Side-chain changes in a minibinder against a YqaJ domain protein

A tyrosine that lies against both the second and third helices of an 89-residue minibinder is the landmark of this site on the YqaJ viral recombinase domain-containing protein from Astrocoeniina. All structures and binding outcomes here are computational estimates, and none has been measured.

Target sequence: MGKPEPVALREYEKYMFSTRNPVSVFKSGLVVSMASPFLAASPDGKVIDRGCSKPFGLVEVKCPYSKFHVSPLEACADETFYAENVNGKPRLKRGHQYYYYQIQGQLGITGASWCDFVIYTNKGMSIERITSDPQFWDVLNEGLKKSYFEHFIAPASVEFSNH

Starting binder: MSEKEKVEKILEERLEKGIEKVKELIEEGKLKKESEESVFQAYAIVDAVLGPIKELIEEDDSDEVIKEKQEVIDKLPAKLDKKIEEVFK

This is the structural model for those sequences.
């Protein structure tokens, strides 16, 4: 049985191929990017979609075990789930929502134009392509990134061993 | 302590540490309660403190242990959203 994320990534690759818009998916071996505190969140892959005018994207897979017995769309019936049903399709909730902000942060730091957000269960798979929002990129690049790295890189590595 | 409880403890400790840092920055005036930019920055700060959560599931974990850990991890986004909301009220 093992971890479901590698299975979900293969199913994503198969799906994209079957739609006659094949993508190239590269596993993230580049975990050392200093611009990427989101290495802890670990983008599941880098994607090249040559059918897209902006071909460089990311893929992020979620395998919700508490909902693994229902389809992603059925999982959206739970109001506490991170995605919601919009016109018959699961969509990652917007607003003050952890996974959405995490994805926008990854997009801003990597420079990728979109992230395919994949929900995978044993009853189905959904894909939402989330595009980079320039407002988040501006915030991350100028104010947050500078302050963020000053507070987290230095203290995490050096002086706060017992704090 | 069960593997589930270990992950719960790790995540709770990291979440508390991240939220405490956000509160400190608000008190210092570096984050503003009325600022949507500050909310986004708070999420990024807590995310960095949480670290690579998927690594809490180990290669040699049994299927049952994987399920237990993932159930804890699945609840994290809602907990984080609530904590940020409370801090920014």
């Amino acid at each position: 049985m093992g971890k479901p994320e590698p299975v979900a990534l293969r199913e994503y690759e198969k799906y994209m191929f079957s739609t006659r818009n094949p993508v190239s998916v590269f596993k993230s071996g580049l975990v050392v990017s200093m611009a990427s505190p989101f290495l802890a969140a670990s983008p599941d892959g880098k994607v090249i979609d040559r059918g897209c005018s902006k071909p460089f994207g990311l893929v992020e897979v979620k395998c919700p075990y508490s909902k693994f017995h229902v389809s992603p769309l059925e999982a959206c019936a739970d109001e506490t789930f991170y995605a919601e049903n919009v016109n018959g399709k699961p969509r990652l909730k917007r607003g003050h929502q952890y996974y959405y902000y995490q994805i926008q942060g990854q997009l801003g730091i990597t420079g990728a134009s979109w992230c395919d957000f994949v929900i995978y269960t044993n009853k189905g798979m959904s894909i939402e392509r989330i595009t980079s929002d320039p407002q988040f990129w501006d915030v991350l690049n100028e104010g947050l990134k500078k302050s963020y790295f000053e507070h987290f890189i230095a203290p995490a590595s050096v002086e706060f061993s017992n704090h | 302590m069960s593997e589930k409880e270990k992950v719960e403890k790790i995540l709770e400790e990291r979440l508390e540490k991240g939220i405490e840092k956000v509160k400190e920055l608000i008190e210092e005036g570096k984050l503003k309660k009325e600022s949507e930019e500050s909310v986004f920055q708070a999420y990024a700060i807590v995310d960095a403190v949480l670290g690579p959560i998927k690594e809490l599931i180990e290669e040699d974990d049994s299927d049952e242990v994987i399920k237990e850990k993932q159930e804890v991890i699945d609840k994290l986004p809602a907990k984080l959203d609530k904590k940020i909301e409370e801090v920014f009220k």

Each design is made from the reference, the best design so far, and compared with it. Changes are always in the binder, and target residues are marked as such.

Where does Q70H/D81N stand relative to the starting binder in predicted binding? Ahead, and it becomes the reference. In helix 3, Q70 rests against target Y65; H70 keeps that contact, reaches target P4 and hydrogen-bonds to target E5. N81 retains the bond D81 makes to the backbone of target Y98 but stops packing against target Q97. A ring that both packs and donates a hydrogen bond plausibly suits position 70, though neither change is tested alone.

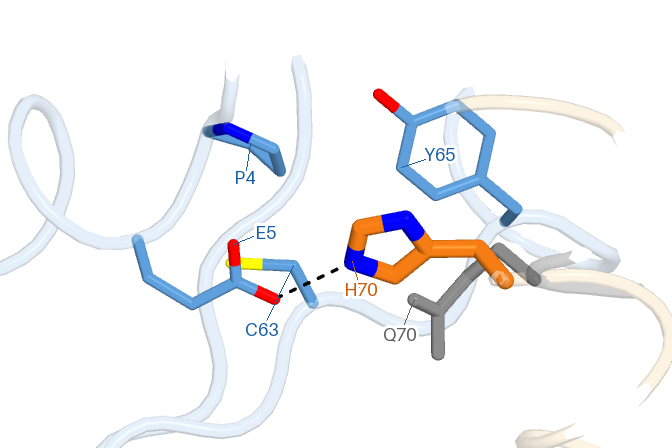
Q70H near target P4, E5 and Y65, with the old side chain gray, the new one orange and target residues blue. Each close-up shows one of several predicted models, with close polar atoms joined by dashes; the text follows the consensus of the predictions, so the two can differ.

What impact does I66V/N81Q have on binding strength? Predicted strength falls sharply, and the reference stands. In helix 3, I66 lies against target G2 and K3, whereas the shorter valine only grazes G2. Q81, a methylene longer than asparagine, loses the bond to the backbone of target Y98. The binder shifts, and helix 2 gives up contacts with target H96.

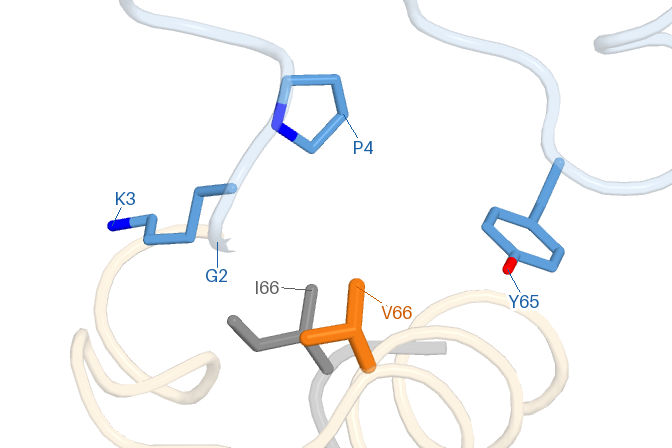
I66V beside target G2, K3, P4 and Y65.

Does F40K/Q41L damage binding? It doesn't; modelled binding improves, and both changes are kept. In helix 2, K40 still packs against target Y101 and F136, presumably through its methylenes, though it loses phenylalanine's contact with target L140. L41 trades glutamine's hydrogen bond to the backbone of target V139 for packing against target V139, L140 and G143. Covering this nonpolar patch may outweigh the losses.

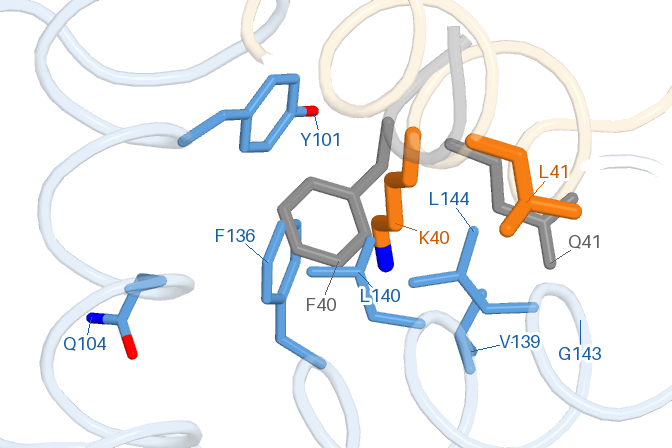
F40K/Q41L among target Y101, F136, V139, L140 and G143.

Does D47E/N81K reduce affinity? Yes, predicted affinity drops greatly, so neither change is kept. D47 in helix 2 hydrogen-bonds to target Y98 and Q102, and N81 to target Q97 and the Y98 backbone. The variant cannot be placed reliably, so its contacts are unknown. Longer side chains may fit these closely spaced polar partners poorly.

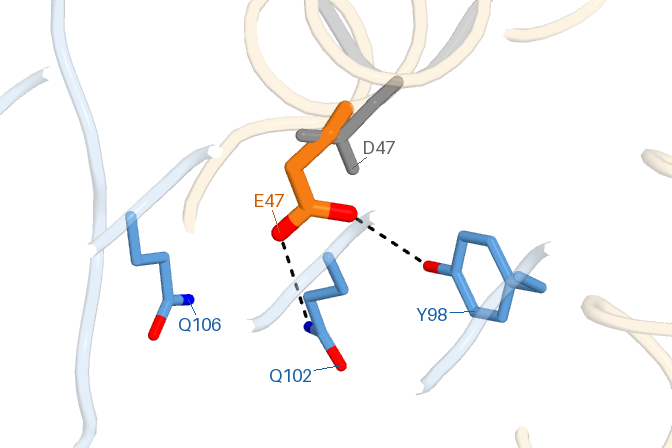
D47E with target Y98, Q102 and Q106.

Does V39N/I57G do anything to binding at all? Yes, it is predicted to weaken it greatly, and the reference stays. N39 in helix 2 replaces valine's packing against target H96 with a hydrogen bond, while binder E36 loses its own bond to that histidine. In the loop, I57 holds target K3 through packing and a backbone hydrogen bond; G57 scarcely reaches it. Glycine removes the packing surface and may also loosen the loop.

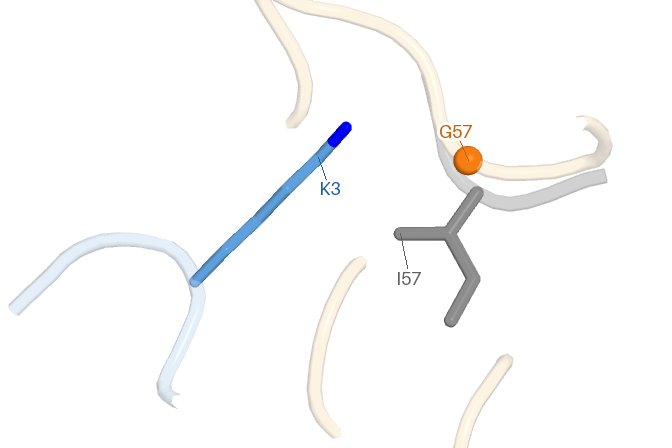
I57G next to target K3.

Where does A44F/I45F stand against the reference? About level in predicted binding, so it is not adopted. In helix 2, A44 touches target L140 and F149, and I45 touches target F149 and F152. F44 keeps only target L140, F45 keeps only target F152, and binder L25 leaves target Y148. The added aromatic bulk appears to buy no useful packing.

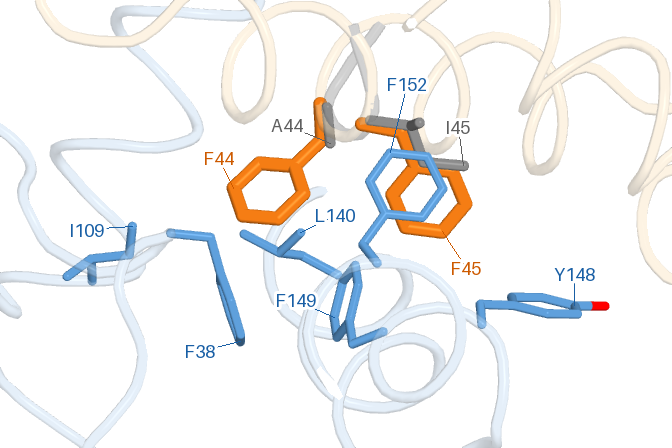
A44F/I45F among target L140, Y148, F149 and F152.

How does A44I/P77L affect binding strength? Computed strength decreases, and the pair is dropped. I44 exchanges target F149 for F136, while L77 in helix 3 meets target Y98 and Y99 as proline does. Binder L41 loses target L140 and G143, and binder E36 its bond to target H96, suggesting that the larger side chains disturb the seating of helix 2.

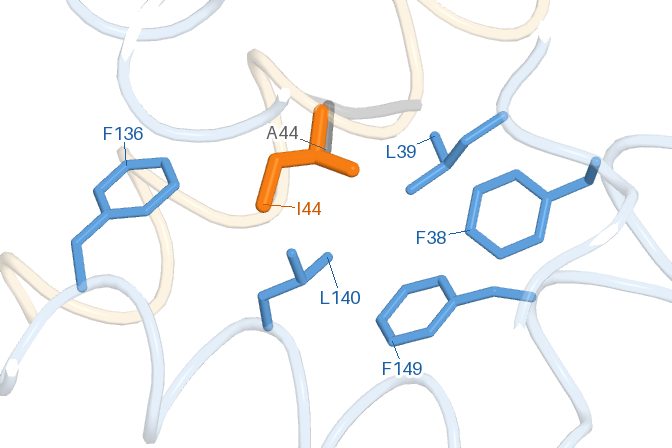
A44I near target F136, L140 and F149.

Does A48I/H70D harm binding? It does; predicted binding suffers, and the reference holds. A48 in helix 2 sits against target I153, whereas I48 only brushes target L39 and L144. D70 gives up histidine's packing against target P4 and Y65 and replaces the hydrogen bond to target E5 with a close approach of negative charges, which is probably unfavorable.

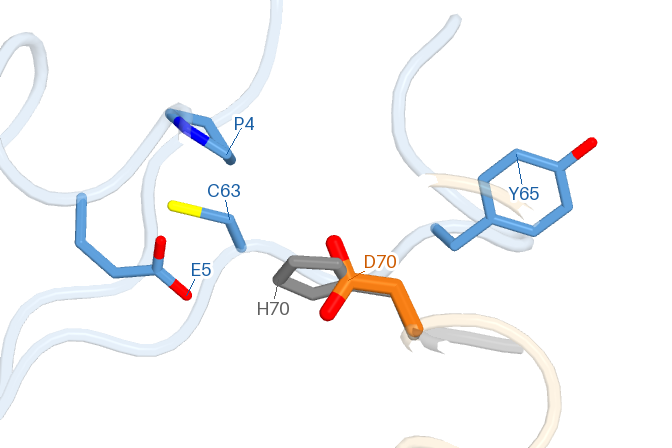
H70D beside target P4, E5 and Y65.

Does A44V/E58A lower affinity? No, expected affinity stays about as it is, and the reference is unchanged. V44 packs against target F136 and L140 instead of L140 and F149. Loop position 58 hardly meets target K3 as either glutamate or alanine, so it has little to lose. Elsewhere, gains and losses seem to cancel.

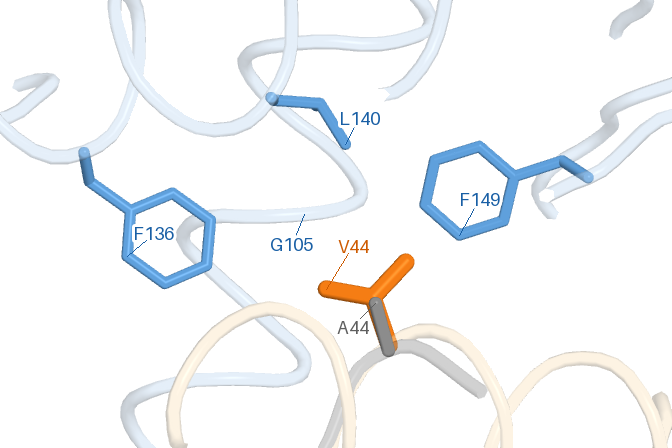
A44V with target F136, L140 and F149.

Does D47Q/P77W make any difference to binding? Yes, it weakens predicted binding severely, and neither change is carried forward. In the reference, D47 hydrogen-bonds to target Y98 and Q102, and P77 rests against target Y98 and Y99. The variant's position is too uncertain to show what replaces these contacts. Glutamine, like glutamate, may be too long at position 47, and tryptophan may be too bulky beside the two tyrosines.

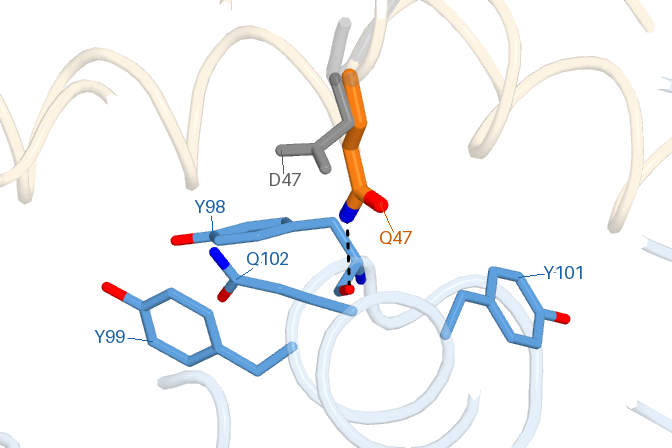
D47Q near target Y98, Y99, Y101 and Q102.

Where does V7L/E85S stand relative to the reference? Ahead in predicted binding, so this design takes its place. Position 7 in helix 1 has no lasting target contact before or after, and S85 in helix 3 loses glutamate's glancing touch on target H96. These contacts do not explain the gain. The effect may be indirect, since binder L31 now meets target Y148 and binder L76 meets target Y98.

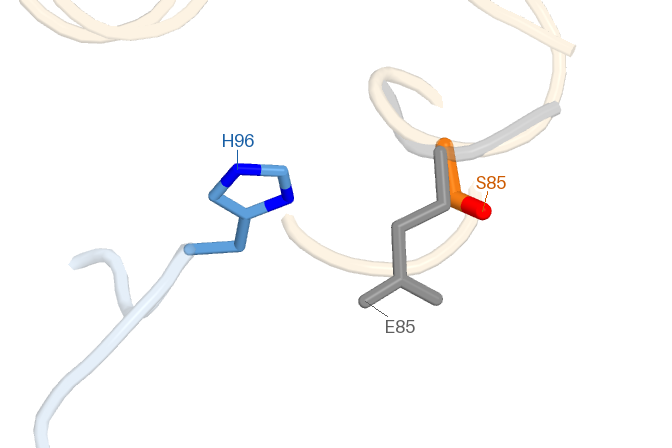
E85S with target H96.

What effect does L80I/N81Q have on binding strength? Modelled strength decreases, and the design is set aside. In helix 3, I80 packs against target Y98 as leucine does, but Q81 loses the bonds to target Q97 and the Y98 backbone. The binder shifts, its K30 loses a backbone hydrogen bond to target Y148, and its L31 leaves that tyrosine. Both designs containing Q81 move and fare worse, suggesting that glutamine is too long here.

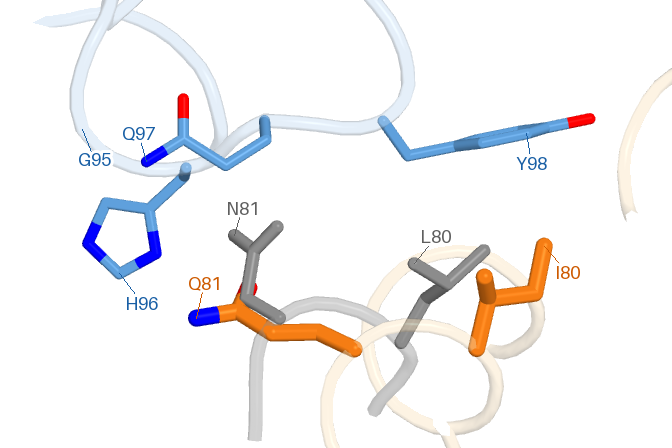
L80I/N81Q beside target H96, Q97 and Y98.

Does L41D/K67R damage binding? It does; predicted binding suffers badly, and neither change is retained. In the reference, L41 lies among target V139, Y148 and F149, and K67 in helix 3 leans on target Y65. No dependable arrangement emerges for the variant. Burying a carboxylate in a nonpolar patch is a likely cost, although arginine's share cannot be separated.

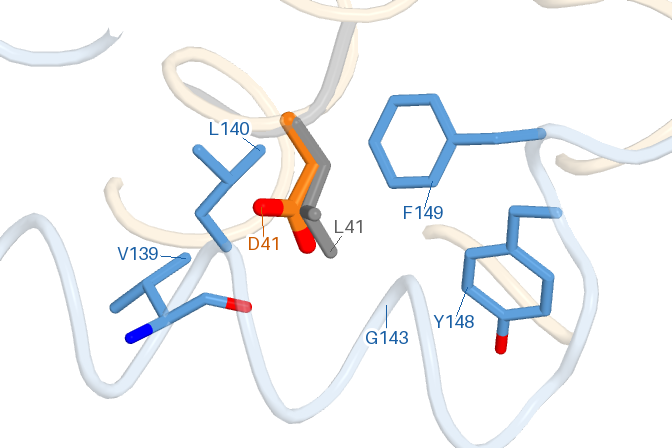
L41D laid onto the earlier design's pose, with target V139, Y148 and F149.

Does E36M/D74E reduce affinity? Yes, computed affinity falls, leaving the reference in place. M36 in helix 2 loses glutamate's hydrogen bond to target H96. E74 in helix 3 keeps aspartate's bonds to the backbone of target Y65 and S66 and adds packing and a bond to the serine side chain. However, binder D63, H70 and L76 lose contacts with target G2, P4 and Y98, respectively, so the local gain seems outweighed.

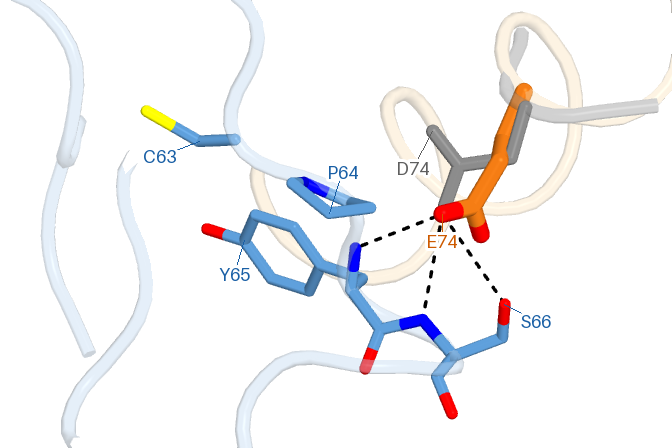
D74E against target P64, Y65 and S66.

Does Y43P/A48S alter binding at all? Yes, predicted binding is far weaker, and the pair is discarded. Y43 in helix 2 packs against target H96, Q97, Y98 and Y101 and hydrogen-bonds to the histidine's backbone, while A48 now touches target F152. The variant's placement is uncertain. Proline removes the aromatic ring and may distort the helix, and serine brings a hydroxyl to a nonpolar contact.

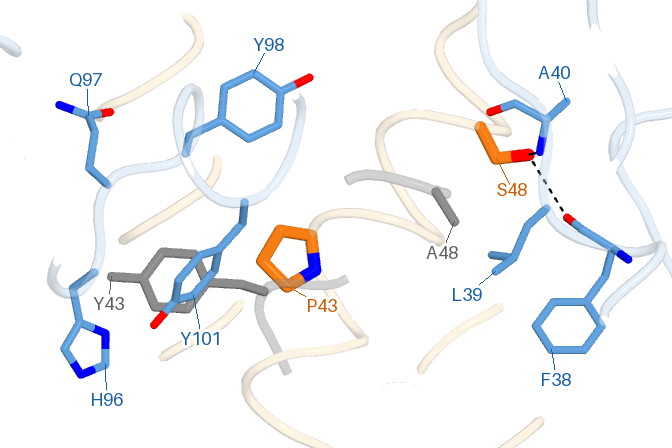
Y43P/A48S with target L39, H96, Q97, Y98 and Y101.

How does Y43G/P77F compare with the reference? It falls far behind in predicted binding, and the reference remains. The model offers no trustworthy placement from which to read new contacts. Glycine removes the tyrosine's packing surface and hydroxyl, and phenylalanine may crowd target Y98 and Y99, where the compact P77 fits.

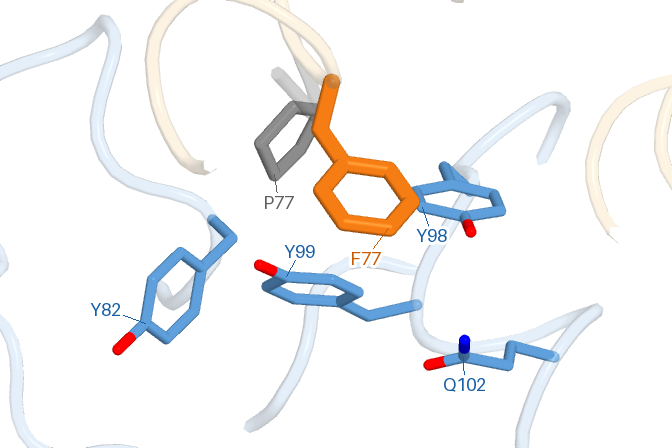
P77F laid onto the earlier design's pose, with target Y82, Y98, Y99 and Q102.

The best design overall carries V7L/F40K/Q41L/Q70H/D81N/E85S. It is predicted to bind far better than the start, with a confidently modelled interface.

Final binder: MSEKEKLEKILEERLEKGIEKVKELIEEGKLKKESEESVKLAYAIVDAVLGPIKELIEEDDSDEVIKEKHEVIDKLPAKLNKKISEVFK

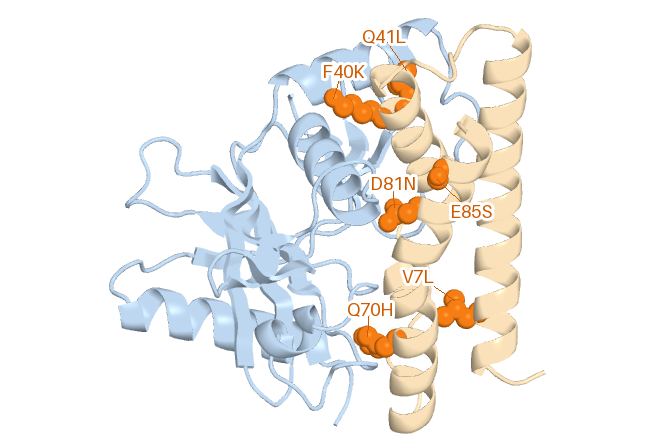
The final complex, with the target pale blue, the binder pale orange and side chains that differ from the start as orange spheres.

The predictions favor a binder that surrounds target Y98 and its neighbors with an aromatic Y43, short hydrogen-bonding side chains at D47 and N81, and nonpolar packing from L76, P77 and L80. On one flank, they favor leucine at binder position 41 against target V139, Y148 and F149, with alanine sufficient at 44 and 48. On the other, they favor isoleucines at 57 and 66 against the target's N-terminus and histidine at 70 beside target E5. The best design also keeps binder E36 bonded to target H96, and the untested salt bridges from binder K54 to target D44 and E60.

Because the changes come in pairs, each single-position preference is an inference. With that caution, the predictions favor avoiding negative charge at binder positions 41 and 70, longer side chains at 47 and 81, extra bulk at 77, smaller side chains at 57 and 66, and loss of the aromatic ring at 43.